# Minibinder substitutions against a Cytophagia phosphohistidine phosphatase

The target was a phosphohistidine phosphatase from Cytophagia, possibly a single domain of it. Its site was mostly helical, mixing hydrophobic and charged side chains. Nothing was measured: all structures and outcomes came from computational prediction.

Target sequence: MMKKLLYLVRHGQAEDRAPMFRDFERELTSQGIMDSARMGKYLAQKSTQVDRMVTSSAARAYQTAKVMAEQLGYEQEAIVCVDKLYDGGPQAYLEAVNTTPENCSVLMLFGHNPDITYFGEYLTRSDVSSMEKGAVAIYEFEDLSWAEVSAKTARLLGYESPRQIRLS

Starting binder, 83 residues: SSERIQEQLDEIEALLEELPSSTFADALKDALEEAKEALEKGDMEELQEFVDMLEMAVEVIDDSEISRKIAEKVEALMEEINQ

Modelled complex:
Amino acid sequence: MMKKLLYLVRHGQAEDRAPMFRDFERELTSQGIMDSARMGKYLAQKSTQVDRMVTSSAARAYQTAKVMAEQLGYEQEAIVCVDKLYDGGPQAYLEAVNTTPENCSVLMLFGHNPDITYFGEYLTRSDVSSMEKGAVAIYEFEDLSWAEVSAKTARLLGYESPRQIRLS
Amino acid sequence: SSERIQEQLDEIEALLEELPSSTFADALKDALEEAKEALEKGDMEELQEFVDMLEMAVEVIDDSEISRKIAEKVEALMEEINQ
């Protein structure tokens, strides 16, 4: 029995006042960084070991990935940035999943609403609540290659948000 | 009093300077600077927001002695602000 895990992460709280064409460069607030650090620590306490981190190239998503990588012991230089996760729709997330090397069992993707929420709905074919900033949704696939991931192939294992987690 | 709050913020600053360099540590230092500005303006609501954030952030600090010291300052700050 082969199991794969996908962690979908919505970026943390970001600055609100960037102009439209500067949106790509909007950065996390201090709270957004704190939330992401707490989430990374929480997952580390659960013995989470991530084989591959892939993020939107937008500053706020990359910063979320960087902060969580610091807590999870994942090398920052190994984080893969994919521009299409910023504005390529839910299909960009599916492409990132479908192109994941088969020697990876745990993939973490960092991105943006609404597309990251829509992608989660696509994977389970169920209506789910909009993902909160800094939250993580965890999906499981059984006996599938990453290339075979498609609609209704995932089971939702859990959802963790900065408001709800407790560190030990 | 404002003077007591300033003393607590200065002590927290010294403790944060002891942390290893990281995105997390830098963000705490930036938030502290904003809190000092809030105190100068008398913005107790913004100051309370910093204290609440710091209380949550303490759980991330690996050095248990620094974490404990900051948690004590957080508690003292909450008491002083609510007076």

The binder docked through helices 2 and 3. Each trial altered the best binder so far, called the reference, and was compared with it.

## Trial 1: Thr23 to Leu, Ala27 to Gly

These helix 2 substitutions were evaluated for binding, and the prediction was favorable. Leu23 gave up threonine's side-chain hydrogen bond to target Glu70 and its contact with Ile33, but packed against target Lys66, Val67 and Glu70. Gly27 only grazed the target, while binder Phe24 joined residue 23 in bonding to target Glu70 through its backbone. Less bulk at 27 may have let the helix settle. This variant became the reference.

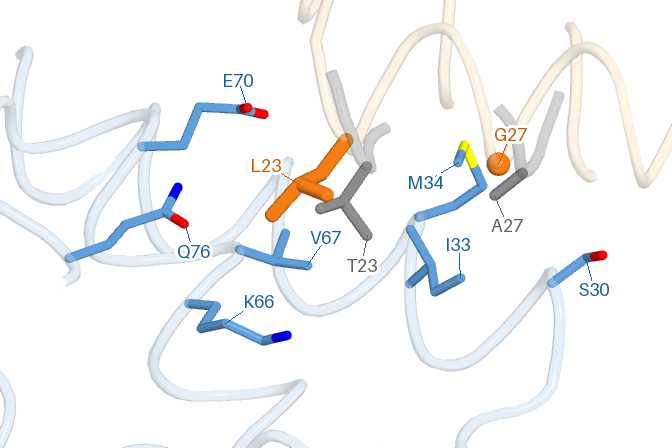
Thr23 to Leu and Ala27 to Gly near target Ile33, Val67 and Glu70, with old side chains gray, new ones orange and target residues blue. Each close-up shows one of several predicted models, with close polar atoms joined by dashes; the text follows the consensus of the predictions, so the two can differ.

## Trial 2: Ser22 to Lys, Asp30 to Gln

The variant was predicted to leave the binder less able to bind. Gln30 reached target Glu15 with a hydrogen bond, but Lys22, in the loop before helix 2, found no stable partner. Binder Leu23 and Phe24 lost their backbone bonds to target Glu70, which probably outweighed the gains.

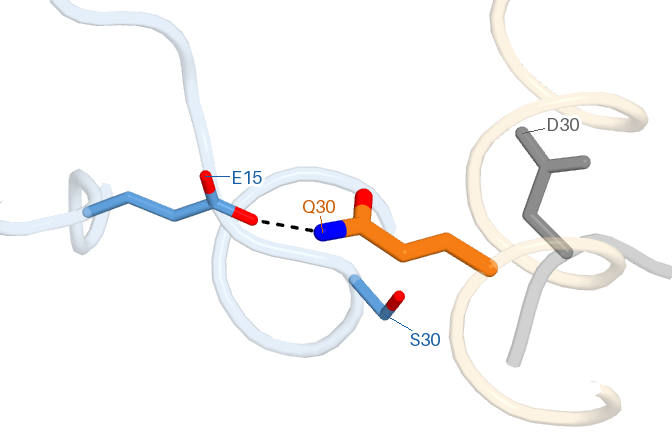
Asp30 to Gln, with target Glu15 and Ser30.

## Trial 3: Ser22 to Asp, Gly27 to Ser

These substitutions pushed predicted binding sharply downward. Ser27 hydrogen-bonded to target Ser30 and packed on Ile33, but Asp22 placed a negative charge beside target Glu70, and the backbone bonds to that glutamate disappeared. Repulsion, crowding at 27, or both could have been responsible.

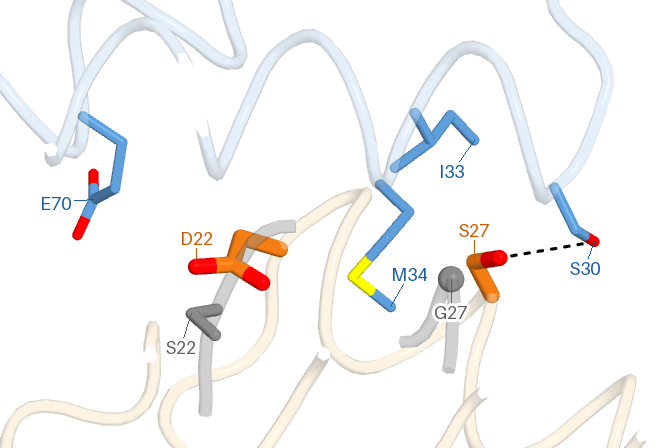
Gly27 to Ser and Ser22 to Asp, with target Ser30, Ile33 and Glu70.

## Trial 4: Ser22 to Met, Ala57 to Leu

For this pair, the computed verdict was strongly destabilizing for binding. Leu57, on helix 3, packed against target Met34, which alanine had only brushed, while Met22 made no lasting contact. The backbone bonds to target Glu70 were again lost, perhaps because the larger leucine shifted the binder.

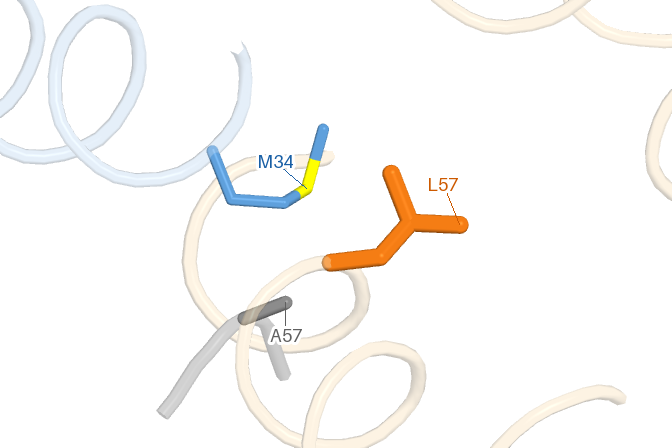
Ala57 to Leu, with target Met34.

## Trial 5: Leu23 to Phe, Leu28 to Glu, Glu34 to Trp

Evaluated together, these substitutions drew a strongly unfavorable prediction. The model could not place the binder reliably, so the new contacts were unknown. Binder Leu28 had packed on target Met34, and a charge there was one plausible problem, alongside the added aromatic bulk.

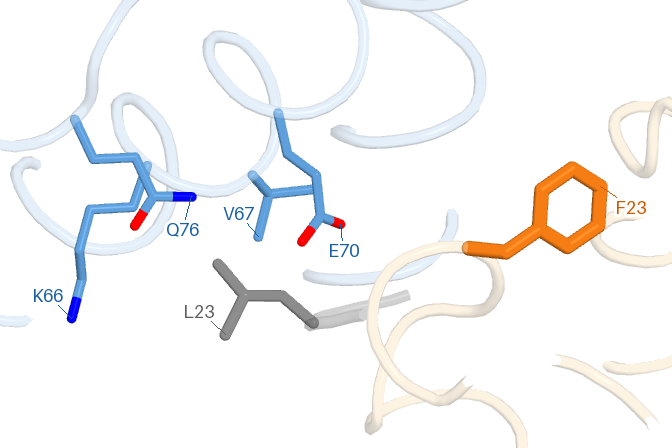
Leu23 to Phe, overlaid on the reference pose, with target Lys66, Val67 and Glu70.

## Trial 6: Asp30 to Met, Met53 to Asn, Met56 to Lys

This variant was expected to leave the binder better able to bind. Met30 packed on target Ser30 and Ile33, where aspartate had scarcely reached, and binder Glu34 gained a hydrogen bond to target Ser30. Asn53 kept only target Gln31 of methionine's partners. Lys56 still packed on target Arg38, although the backbone bond to that arginine and its salt bridge with binder Glu59 were lost. The new hydrophobic packing may have compensated, but no substitution was isolated. All three entered the reference.

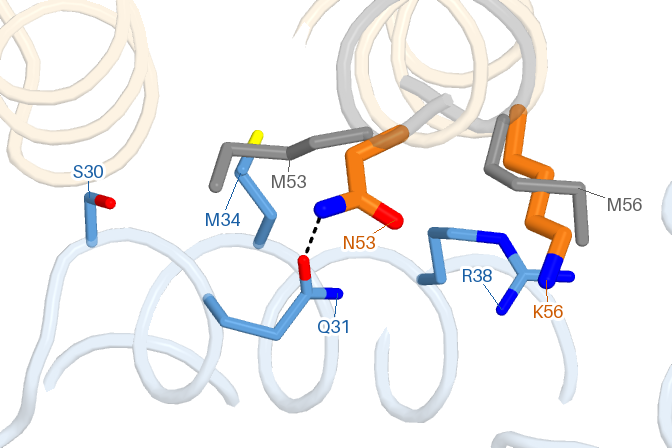
Met53 to Asn and Met56 to Lys, with target Gln31, Met34 and Arg38.

## Trial 7: Ser22 to Tyr, Asn53 to Arg

This pair drove modelled binding steeply downward. Tyr22 packed on target Glu70, and Arg53 added a hydrogen bond to the existing contact with target Gln31. These apparent gains did not explain the result.

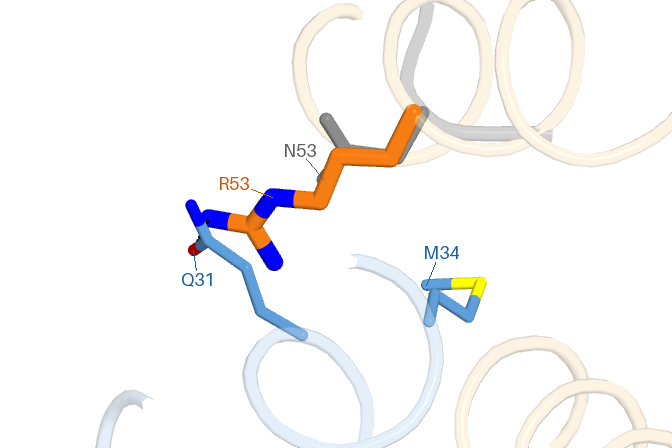
Asn53 to Arg, with target Gln31 and Met34.

## Trial 8: Leu28 to Trp, Lys56 to Trp

The predicted verdict on these tryptophans was strongly destabilizing for binding. Trp28 kept leucine's contact with target Met34. Trp56 extended beyond target Arg38 to Pro162, Ile165 and Arg166, and hydrogen-bonded to Asp35. Binder Glu59 traded target Leu167 for the Arg38 salt bridge. The broader interface offered no clear reason for the decline.

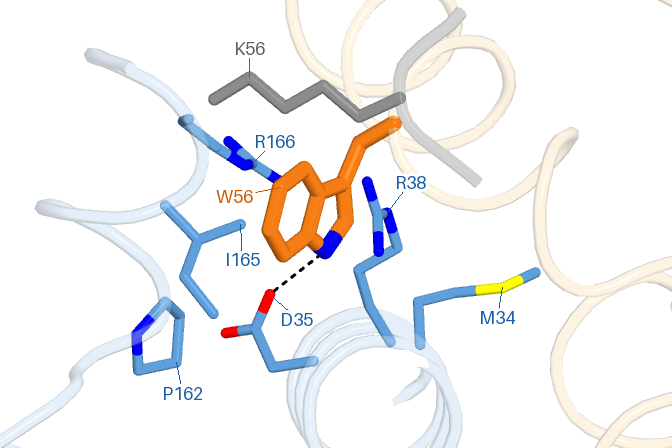
Lys56 to Trp, with target Asp35, Arg38, Pro162, Ile165 and Arg166.

## Trial 9: Leu23 to Thr, Phe24 to Arg, Gly27 to Asn

These substitutions were assessed for binding, and the computed call was strongly unfavorable. No dependable docking emerged. Binder Leu23 and Phe24 had covered target Val67 and Ala37, surfaces probably ill suited to a charge. Threonine at 23 had docked in the starting design, so it seemed an unlikely sole cause.

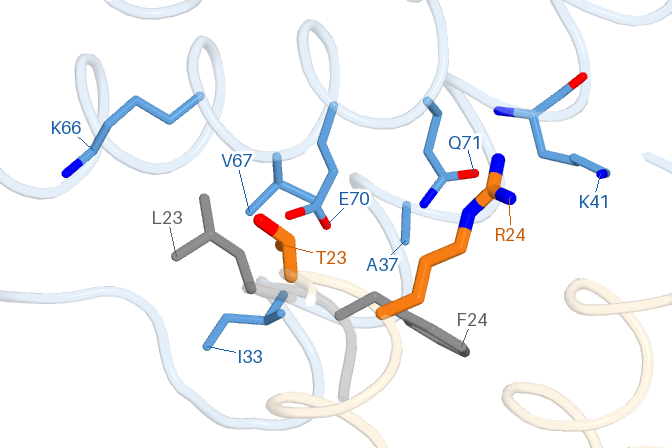
Leu23 to Thr and Phe24 to Arg, overlaid on the reference pose, with target Ala37, Val67 and Glu70.

## Trial 10: Leu23 to Pro, Glu34 to Gln

The variant was predicted to be far less able to bind. Gln34 preserved the hydrogen bond to target Ser30, but Pro23 retained only target Val67 among leucine's partners. Proline has no backbone NH to donate, which likely explained its lost bond to target Glu70.

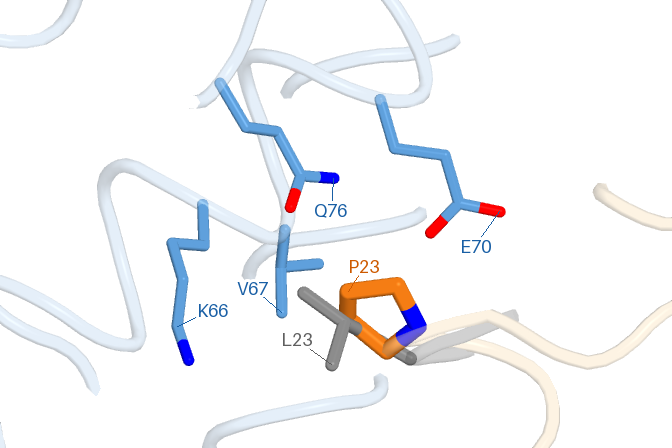
Leu23 to Pro, with target Lys66, Val67 and Glu70.

## Trial 11: Ser22 to Arg, Met30 to His

These substitutions sent predicted binding far downward. Arg22 packed on target Glu70 without forming a salt bridge, and His30 lost methionine's hold on target Ser30 and Ile33. The hydrogen bonds from binder Phe24 and Glu34 also vanished. A polar ring may have been a poor replacement for a flexible hydrophobic chain.

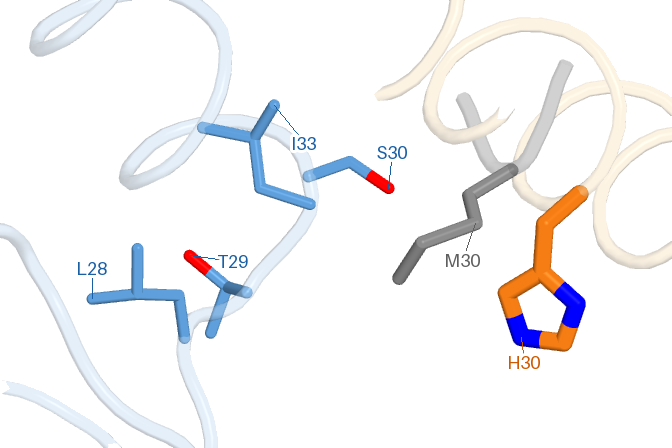
Met30 to His, with target Ser30 and Ile33.

## Trial 12: Met30 to Leu, Ala31 to Leu

The modelled verdict on this pair was destabilizing for binding. Both leucines packed on target Ser30, which Ala31 had only skimmed, but Leu30 missed target Ile33. Methionine's longer reach may have mattered, although bulk at 31 could also have contributed.

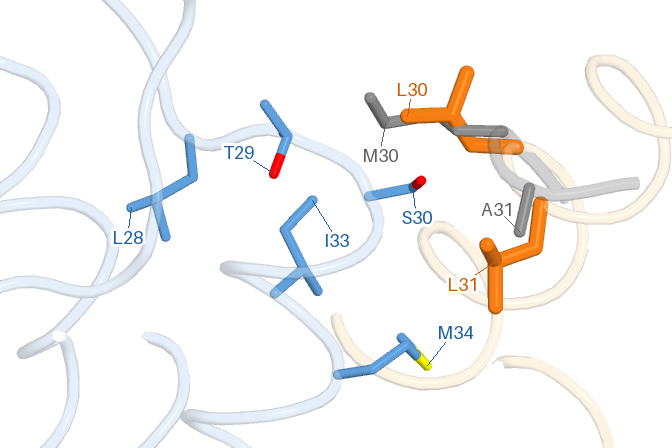
Met30 to Leu and Ala31 to Leu, with target Ser30, Ile33 and Met34.

## Trial 13: Leu23 to Gln, Gly27 to Ala

This pair was evaluated for binding, and the prediction was strongly unfavorable. Gln23 kept target Lys66 and Val67, but the backbone bonds to Glu70 were lost. Ala27 packed on target Ser30 and Ile33, while binder Met30 left Ile33. As with serine, a side chain at 27 may have nudged the helix aside.

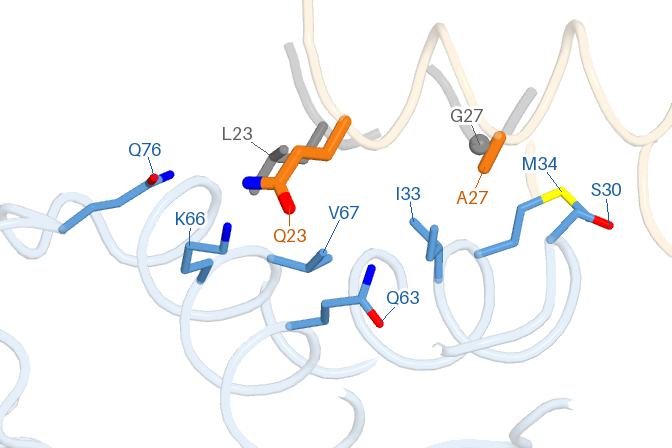
Leu23 to Gln and Gly27 to Ala, with target Ser30, Ile33, Lys66 and Val67.

## Trial 14: Ser22 to Tyr, Leu23 to Asn

This variant was expected to be much less able to bind, and its placement was uncertain. Tyr22 had docked in trial 7, so losing leucine's packing around target Val67 was the likelier cause of that uncertainty.

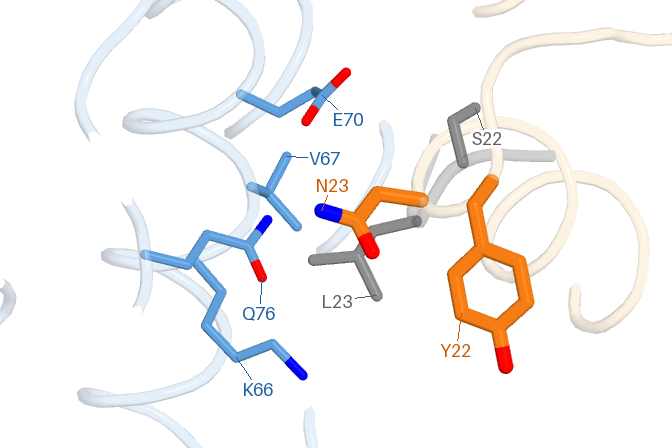
Leu23 to Asn and Ser22 to Tyr, with target Lys66, Val67 and Glu70.

## Trial 15: Val60 to Thr, Asp62 to Trp

These substitutions moved computed binding sharply downward. Thr60 kept target Ala37 but exchanged Arg38 for Lys41. Trp62, in the loop after helix 3, forfeited aspartate's salt bridge to target Lys41 and found no replacement. Binder Leu23 also left target Lys66 and Glu70, suggesting a shift across the interface.

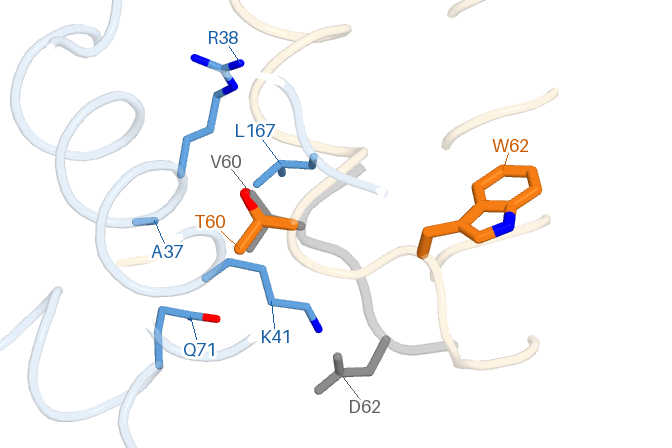
Val60 to Thr and Asp62 to Trp, with target Ala37, Arg38 and Lys41.

## The final design and what the target favored

The best design came from trial 6 and retained the trial 1 substitutions. Its interface was confidently modelled, and its predicted binding was far better than the start's.

Final binder: SSERIQEQLDEIEALLEELPSSLFADGLKMALEEAKEALEKGDMEELQEFVDNLEKAVEVIDDSEISRKIAEKVEALMEEINQ

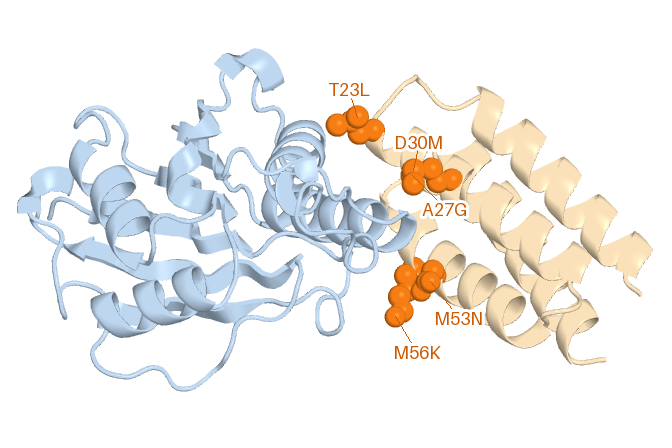
The final complex, with the target pale blue, the binder pale orange and side chains differing from the start as orange spheres.

Because substitutions came in groups, individual preferences remained inferences. On helix 2, the predictions favored aliphatic Leu23 against target Val67, aromatic Phe24 on target Ala37, and both backbones bonded to target Glu70. They also favored glycine at 27, Leu28 on target Met34, a long hydrophobic Met30 reaching target Ile33, and polar Glu34 bonding to target Ser30.

On helix 3, the favored design placed polar Asn53 by target Gln31, Lys56 along target Arg38, and Glu59 against target Leu167. Compact Ala57 and Val60 covered target Met34 and Ala37, and acidic Asp62 paired with target Lys41.

The predictions argued against replacing binder Ser22, putting proline or polar residues at 23, enlarging 27 or 57, and introducing tryptophans. Extra contacts alone did not bring better predicted binding, and every variant seen to lose a backbone bond to target Glu70 fared worse.